# Mutations in a minibinder designed against a cation-binding protein

The target is a cation-binding protein from Candidatus Moranbacteria.

Target sequence: MSKPSQVLMDEHVYILKVIGALNHECHALSAKKPLNKKFFSDSIDFIRNFADKFHHAKEEKIFFVEFYNNAHKAHCNPVDQMLVEHDMGRGYVKGLAEALEAENMREIIDNSLLYANLLKEHIFKEDSILYPMADELFDQKTQDEIAEKFSKVEKEEFGEEFINKYLAFAEEAEKRKNKN

Starting binder sequence: SLDAELDENFKAALGLLFEVQDGIPGLSGKMRRMLRRIRRMARRTGSRDLRRVRRILRNLLRAHERGEPVNFEESKEMAALIHKMRREIAARQ

Predicted structure:
Amino acid sequence: MSKPSQVLMDEHVYILKVIGALNHECHALSAKKPLNKKFFSDSIDFIRNFADKFHHAKEEKIFFVEFYNNAHKAHCNPVDQMLVEHDMGRGYVKGLAEALEAENMREIIDNSLLYANLLKEHIFKEDSILYPMADELFDQKTQDEIAEKFSKVEKEEFGEEFINKYLAFAEEAEKRKNKN
Amino acid sequence: SLDAELDENFKAALGLLFEVQDGIPGLSGKMRRMLRRIRRMARRTGSRDLRRVRRILRNLLRAHERGEPVNFEESKEMAALIHKMRREIAARQ
């Protein structure tokens, strides 16, 4: 049975696939290839719904709340910085969406690469430092309570069809990157 | 015990790595103290992994003092090595 931290880390795998594809498409655009509006639009949709409303909301409303309650036991308290970075990411996505609507190639590339680089480093800090630290701070009761709350969000607020749609997009995005 | 001492220093090293990755200023003293601890542990254990962590932390310190971006791939390697060694300690218990 997967711990809450493992659930979140598994979701990071899919976010990283989309970020990698986003980087790839930015390089194509820099090389003067035609703008793939559908890909960027679908990526914005993925980021806003899967990475933010689904994934980051579970962190912000559930996982980080419990971390904050136990932070006095940790060697550092990373939560405030992670929340800042979630907000920075939202800003880059807004910039990307505006740039895409205007078909401003430079701004599409800049916002996409800023987002991708931010999230790559953000996920490293979570996977390698924050989540392992949380697992040491949380007793089994806390872990079980978080897992129950995650399950309710996943089943009652979003559902299997929502989740499978975005996992499939991430898989397809990675396959397209690897073909080129 | 030595394993308990190692594990506490590994947790502290991960916390320091997070702060370095965040760009917190003024970490040179804290990083030098951790370097001394890691060097001592490497000598006591003969661990190649600890020697590699020491080299990475020294590189991170140099970048920090120069106001330069830290090497992301080395930061990932340092974290991976520390987790590996922590798993080895857990397996002995």

All structures and mutational effects described here come from computation, and none has been measured in the laboratory.

## Aspartate in place of Asn59

With aspartate in place of binder Asn59, the mutant scores about level with the template, meaning the best design so far, here the starting sequence. Neither side chain at this third-helix position makes a persistent contact with the target, which probably explains why the added charge matters little. Binder Leu14 loses its contact with target Ile129 at no apparent cost. The template is unchanged.

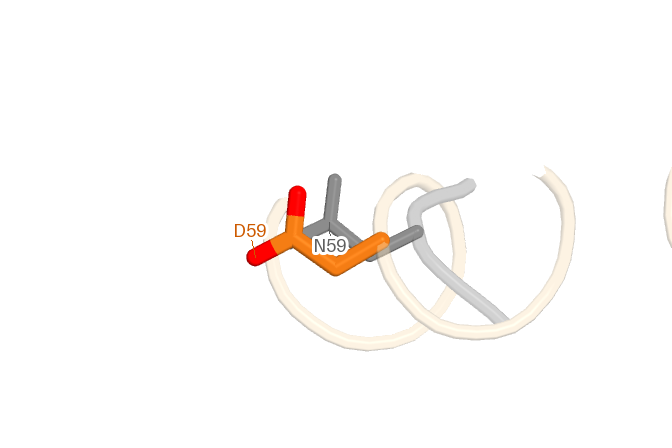
Aspartate in place of binder Asn59, with the old side chain gray and the new one orange; target residues, blue in the close-ups, are too distant to appear here. Here and below, any dashes link polar atoms that lie close in one sampled model; some don't hold up in repeat predictions, and the text doesn't count them.

## Glutamate in place of Lys11

Glutamate in place of binder Lys11 gives a far poorer predicted binder. The lysine, in the first helix, rests against His75 in a target loop. The mutant cannot be placed reliably on the target, so its contacts are unknown. The charge reversal may be unfavorable near target Glu136. Lysine stays.

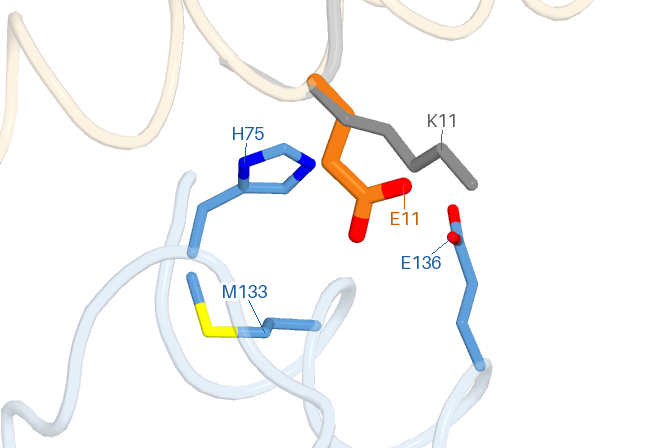
Glutamate in place of binder Lys11, overlaid on the template's pose, with target His75, Met133 and Glu136.

## Tyrosine in place of Glu8

Tyrosine in place of binder Glu8 leaves the score essentially unchanged. The first-helix glutamate only grazes target His75, whereas the tyrosine lies against it. Aromatic rings can pair well with histidine, but this closer contact brings no evident gain, and the mutation is not carried forward.

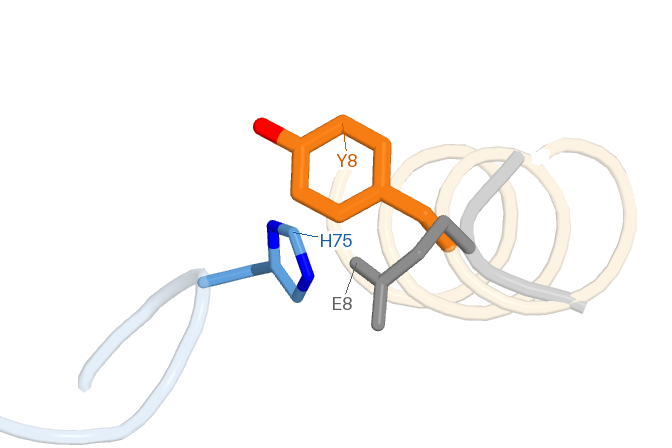
Tyrosine in place of binder Glu8, beside target His75.

## Asparagine in place of Lys11

Asparagine in place of binder Lys11 is expected to hurt binding severely. Like lysine, it contacts target His75, and it adds a hydrogen bond to target Glu136, so the contacts alone do not explain the decline. Both asparagine and glutamate shorten the side chain and remove its positive charge, suggesting that lysine's reach or charge matters here. The template keeps it.

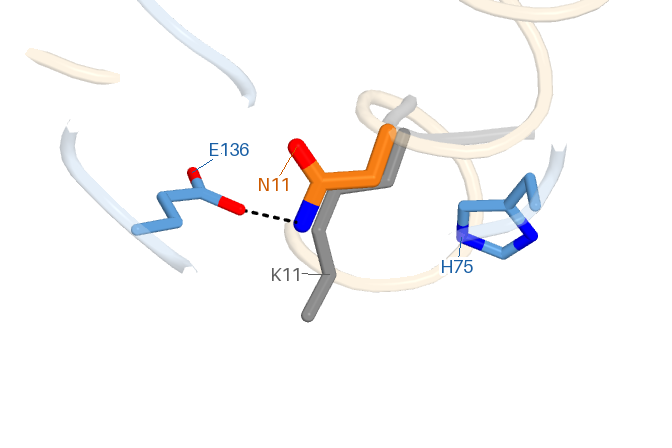
Asparagine in place of binder Lys11, with target His75 and Glu136.

## Isoleucine in place of Val20

The mutant with isoleucine in place of binder Val20 is inferior by the score. Neither residue at this first-helix position consistently touches the target. However, binder Asp7 now sits near target Glu136, bringing two negative charges together. The extra methylene may shift the helix enough to create this repulsion, although the link is indirect. Valine is retained.

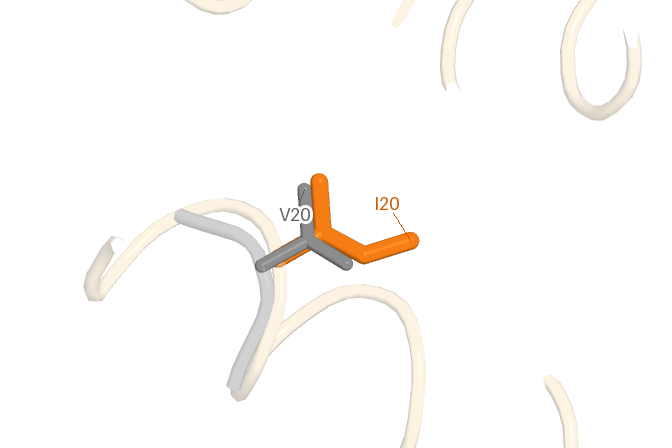
Isoleucine in place of binder Val20, with no target residue near enough to show.

## Glutamine in place of Arg86

Glutamine in place of binder Arg86 makes a poorer predicted binder. From the fourth helix, arginine forms a salt bridge with target Glu136. The shorter, neutral glutamine finds no lasting partner on the target, and the missing charge pair is the likely cause. The mutation is dropped.

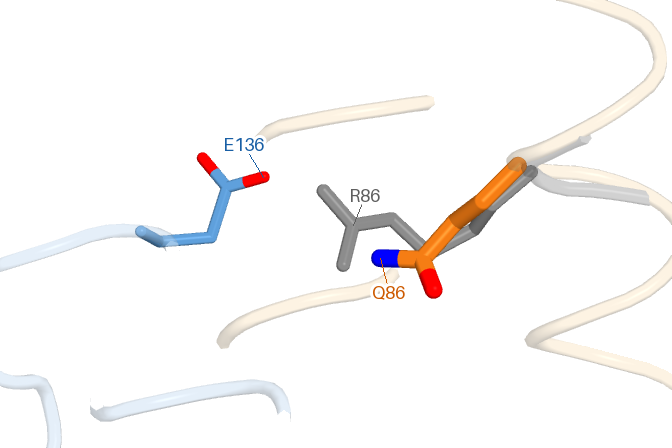
Glutamine in place of binder Arg86, with target Glu136.

## Threonine in place of Ser75

Threonine in place of binder Ser75 is expected to hurt. Both residues sit against target Phe124 from the fourth helix. Threonine keeps the hydroxyl but adds a methyl branch close to the backbone, which may crowd the ring or suit the helix less well. Serine remains in the template.

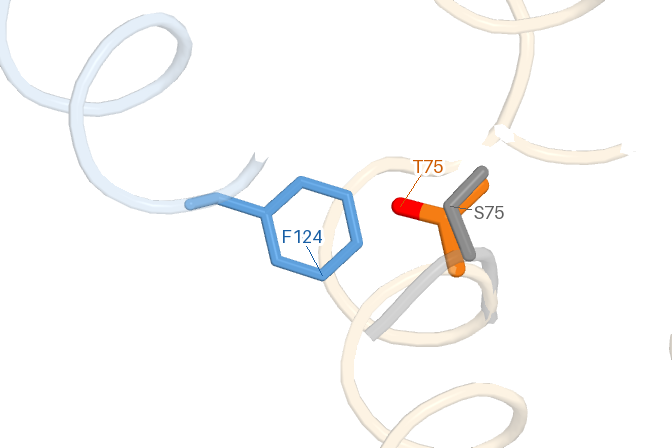
Threonine in place of binder Ser75, next to target Phe124.

## Glycine in place of Lys76

With glycine in place of binder Lys76, the design is greatly inferior by the score. The lysine lies against target Phe124, an aromatic surface suited to its long hydrocarbon stem. No dependable arrangement of the complex emerges for the mutant. Glycine removes the side chain and tends to destabilize helices, and either effect could be responsible. Lysine is kept.

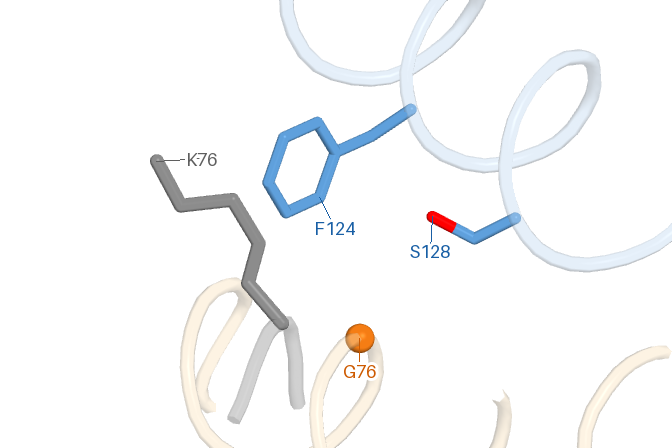
Glycine in place of binder Lys76, with target Phe124 and Ser128.

## Valine in place of Ser75

Valine in place of binder Ser75 yields a much poorer predicted binder. Contact with target Phe124 persists, but in the first helix, binder Leu17 loses target Ile129 while binder Ala12 meets target His75. These changes suggest that the binder shifts to accommodate the branched side chain. Valine resembles threonine in shape and also lacks the hydroxyl, which may account for its larger penalty. The template stands.

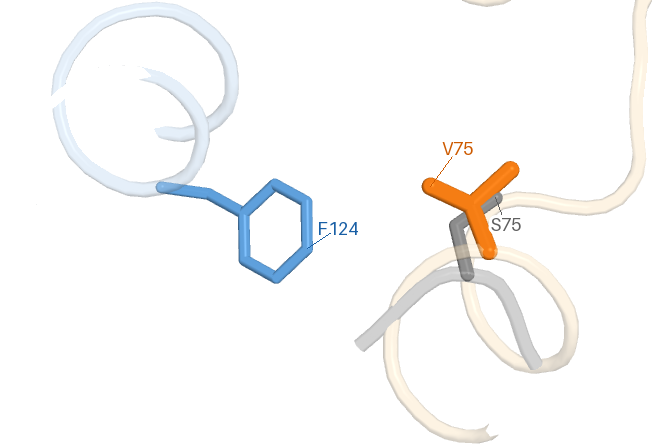
Valine in place of binder Ser75, next to target Phe124.

## Isoleucine in place of Asp22

Isoleucine in place of binder Asp22 gives a far better predicted binder. The first-helix aspartate contacts target Gln81 and forms a salt bridge with target Lys125, but it also lies near the negative charge of target Glu85. Isoleucine touches both Gln81 and Lys125 without bringing a charge. Binder Phe18 additionally reaches target Gln81, while binder Leu14 loses target Ile129.

Relief of the repulsion from Glu85 appears to outweigh the lost salt bridge. This mutant becomes the template.

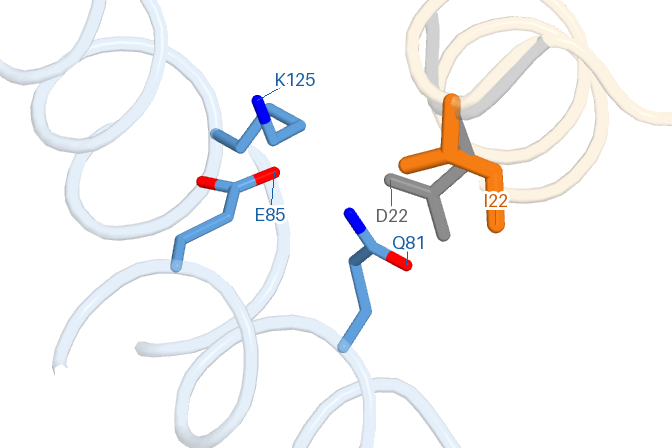
Isoleucine in place of binder Asp22, among target Gln81, Glu85 and Lys125.

## Tyrosine in place of Ser75

On the Ile22 template, tyrosine in place of binder Ser75 is expected to hurt substantially. The ring extends the serine's contact with target Phe124 to target Lys125, and the surrounding interface rearranges. Binder Gln21 gives up Phe124 and forms hydrogen bonds to target Glu121 and Lys125. Binder Phe72 loses target Lys120, and binder Phe18 gains target Cys76.

All three larger residues tried at binder position 75 fare worse than serine, which points to limited room beside Phe124. Serine is retained.

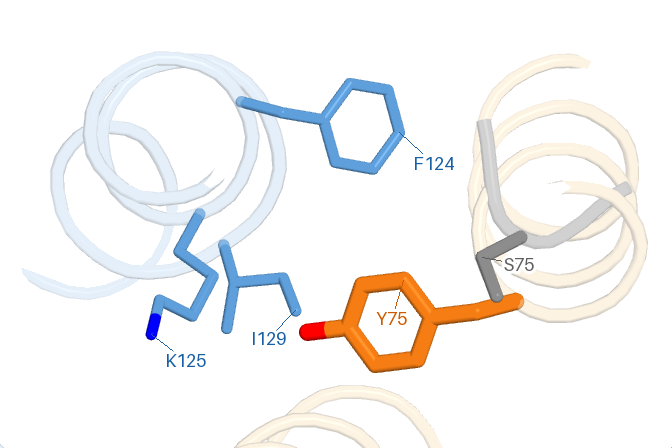
Tyrosine in place of binder Ser75, with target Phe124, Lys125 and Ile129.

## Serine in place of Ala79

Serine in place of binder Ala79 is inferior by the score. This fourth-helix position contacts target Phe124 with either residue, and serine adds a hydrogen bond to target Ser128. That bond may not repay the cost of removing water from a hydroxyl beside a nonpolar ring, and serine also favors helices less than alanine does. Alanine stays.

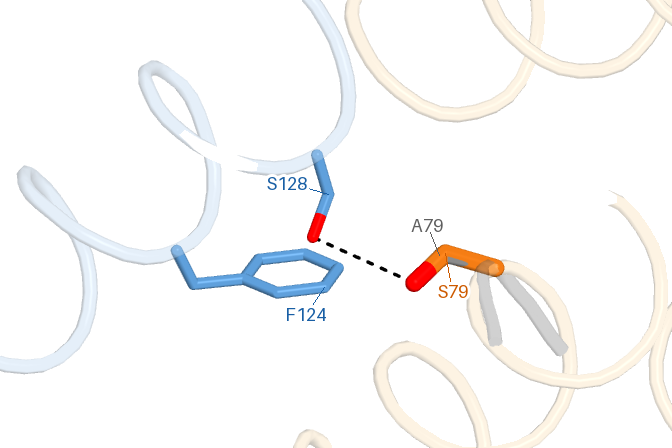
Serine in place of binder Ala79, with target Phe124 and Ser128.

## Leucine in place of Arg86

A poorer predicted binder results from leucine in place of binder Arg86. The salt bridge to target Glu136 disappears with no stable contact to replace it, and binder Phe18 no longer reaches target Gln81. Polar glutamine and nonpolar leucine both fall short, so the positive charge they lack is probably what counts. The mutation is not adopted.

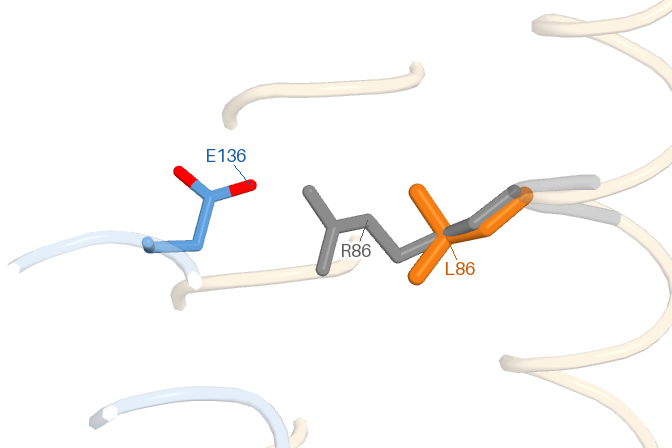
Leucine in place of binder Arg86, with target Glu136.

## Lysine in place of Leu14

Lysine in place of binder Leu14 leaves the design markedly inferior by the score. In the template, this first-helix leucine only brushes target Ser128 and Ile129. Lysine brushes the same residues and target Pro132, a difference too small to explain the result. One possibility is that its charge ends up in largely nonpolar surroundings without a partner. Leucine is kept.

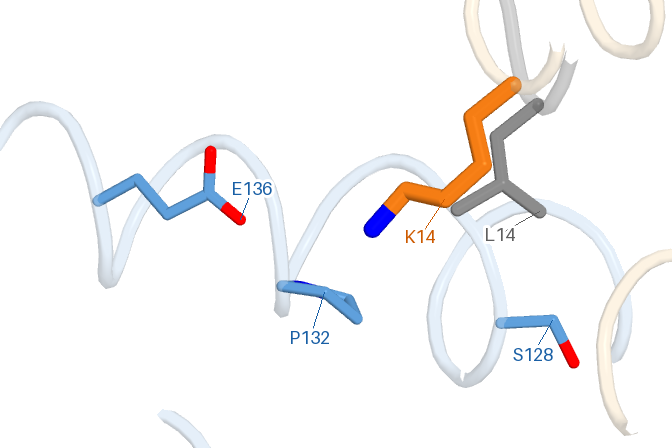
Lysine in place of binder Leu14, with target Ser128, Pro132 and Glu136.

## Serine in place of Ile22

Serine in place of binder Ile22 is superior by the score. It preserves the contact with target Gln81 and forms a hydrogen bond to target Lys125, which isoleucine merely lies against. Binder Leu14 also regains target Ile129.

Serine seems to combine the advantages of its predecessors: it offers Lys125 a polar partner, as aspartate does, and places no negative charge near target Glu85, like isoleucine. A large hydrophobic residue is apparently unnecessary here. The Ser22 mutant becomes the template.

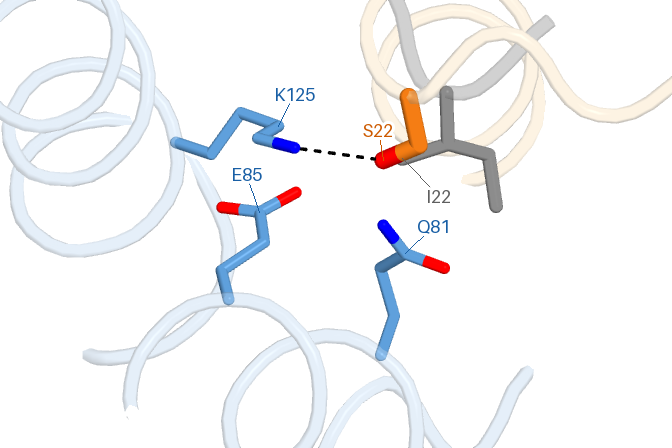
Serine in place of binder Ile22, among target Gln81, Glu85 and Lys125.

## Asparagine in place of Phe72

Asparagine in place of binder Phe72 produces a far poorer predicted binder. From the fourth helix, phenylalanine covers target Lys120, Glu121 and Phe124. Asparagine still touches Phe124 and forms a hydrogen bond to Glu121, but loses Lys120. Binder Ala79 also parts from target Phe124, and binder Leu14 moves from target Ile129 to Met133. The broad ring probably seats the helix in a way that a small amide cannot, and the template retains it.

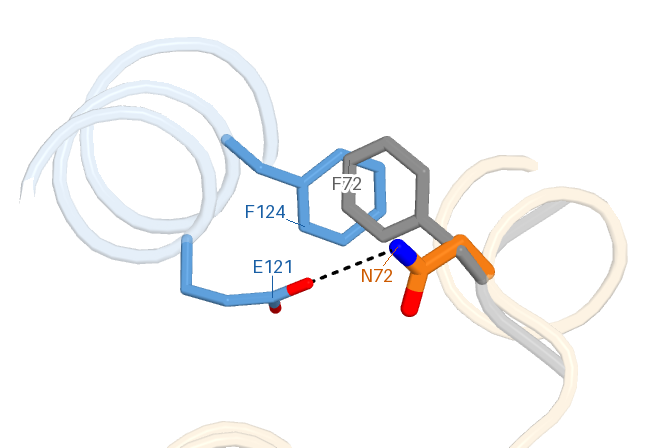
Asparagine in place of binder Phe72, with the template overlaid on the mutant's pose and target Glu121 and Phe124 shown.

## Glutamine in place of Leu17

Glutamine in place of binder Leu17 is expected to hurt. Both residues reach target Ile129 from the first helix, but a polar amide is a less natural partner for that hydrocarbon side chain. Binder Gln21 loses target Lys125 and binder Ser75 loses target Phe124, suggesting that the neighboring interface loosens. Leucine remains.

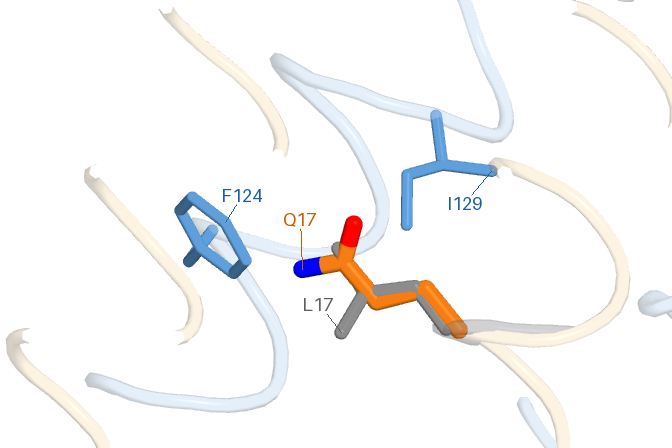
Glutamine in place of binder Leu17, with target Phe124 and Ile129.

## Lysine in place of Arg86

Lysine in place of binder Arg86 makes no appreciable difference to predicted binding. It maintains the salt bridge with target Glu136 that glutamine and leucine both lose, supporting the inference that either long, positive side chain serves here. The template keeps arginine.

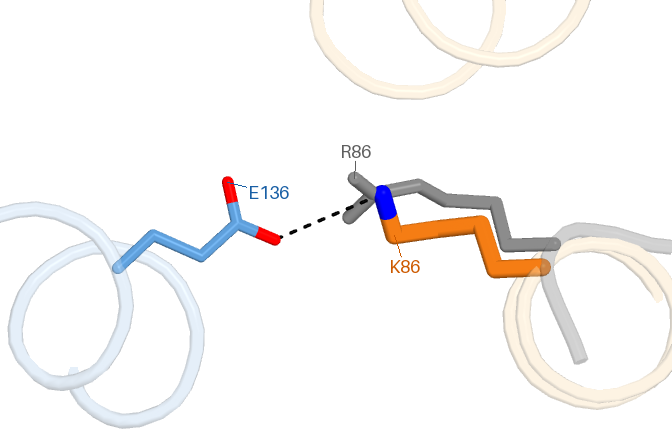
Lysine in place of binder Arg86, with target Glu136.

## The final design and the preferences of the target

The best design differs from the start only by serine in place of binder Asp22. It is a far better predicted binder, and its interface is modelled with confidence.

Final binder sequence: SLDAELDENFKAALGLLFEVQSGIPGLSGKMRRMLRRIRRMARRTGSRDLRRVRRILRNLLRAHERGEPVNFEESKEMAALIHKMRREIAARQ

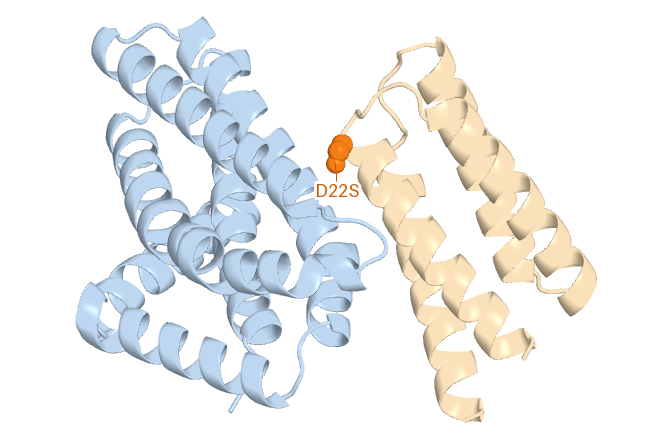
The final complex, with the target pale blue, the binder pale orange and the mutated side chain, Ser22, as orange spheres.

The predictions favor a close fit of the binder's first and fourth helices around target Phe124 and Ile129. At Phe124, they favor an aromatic ring at binder position 72, a small serine at 75, lysine over glycine at 76 and alanine over serine at 79. Near Ile129, they favor nonpolar leucines at binder positions 14 and 17. Binder Phe18 spans target Pro78, Gln81, Met82, Lys125 and Ile129, binder Gln21 contacts target Phe124 and Lys125, and binder His83 forms a hydrogen bond to the backbone of target Ser128, but these three positions are untested by mutation.

Around this core, the predictions favor a small, neutral hydrogen-bonding residue at binder position 22, lysine at 11 beside target His75, and arginine or lysine at 86 opposite target Glu136. They disfavor negative charge near target Glu85 or Glu136, branching or bulk at binder position 75, and polar replacements for the nonpolar contacts, even those that add a hydrogen bond.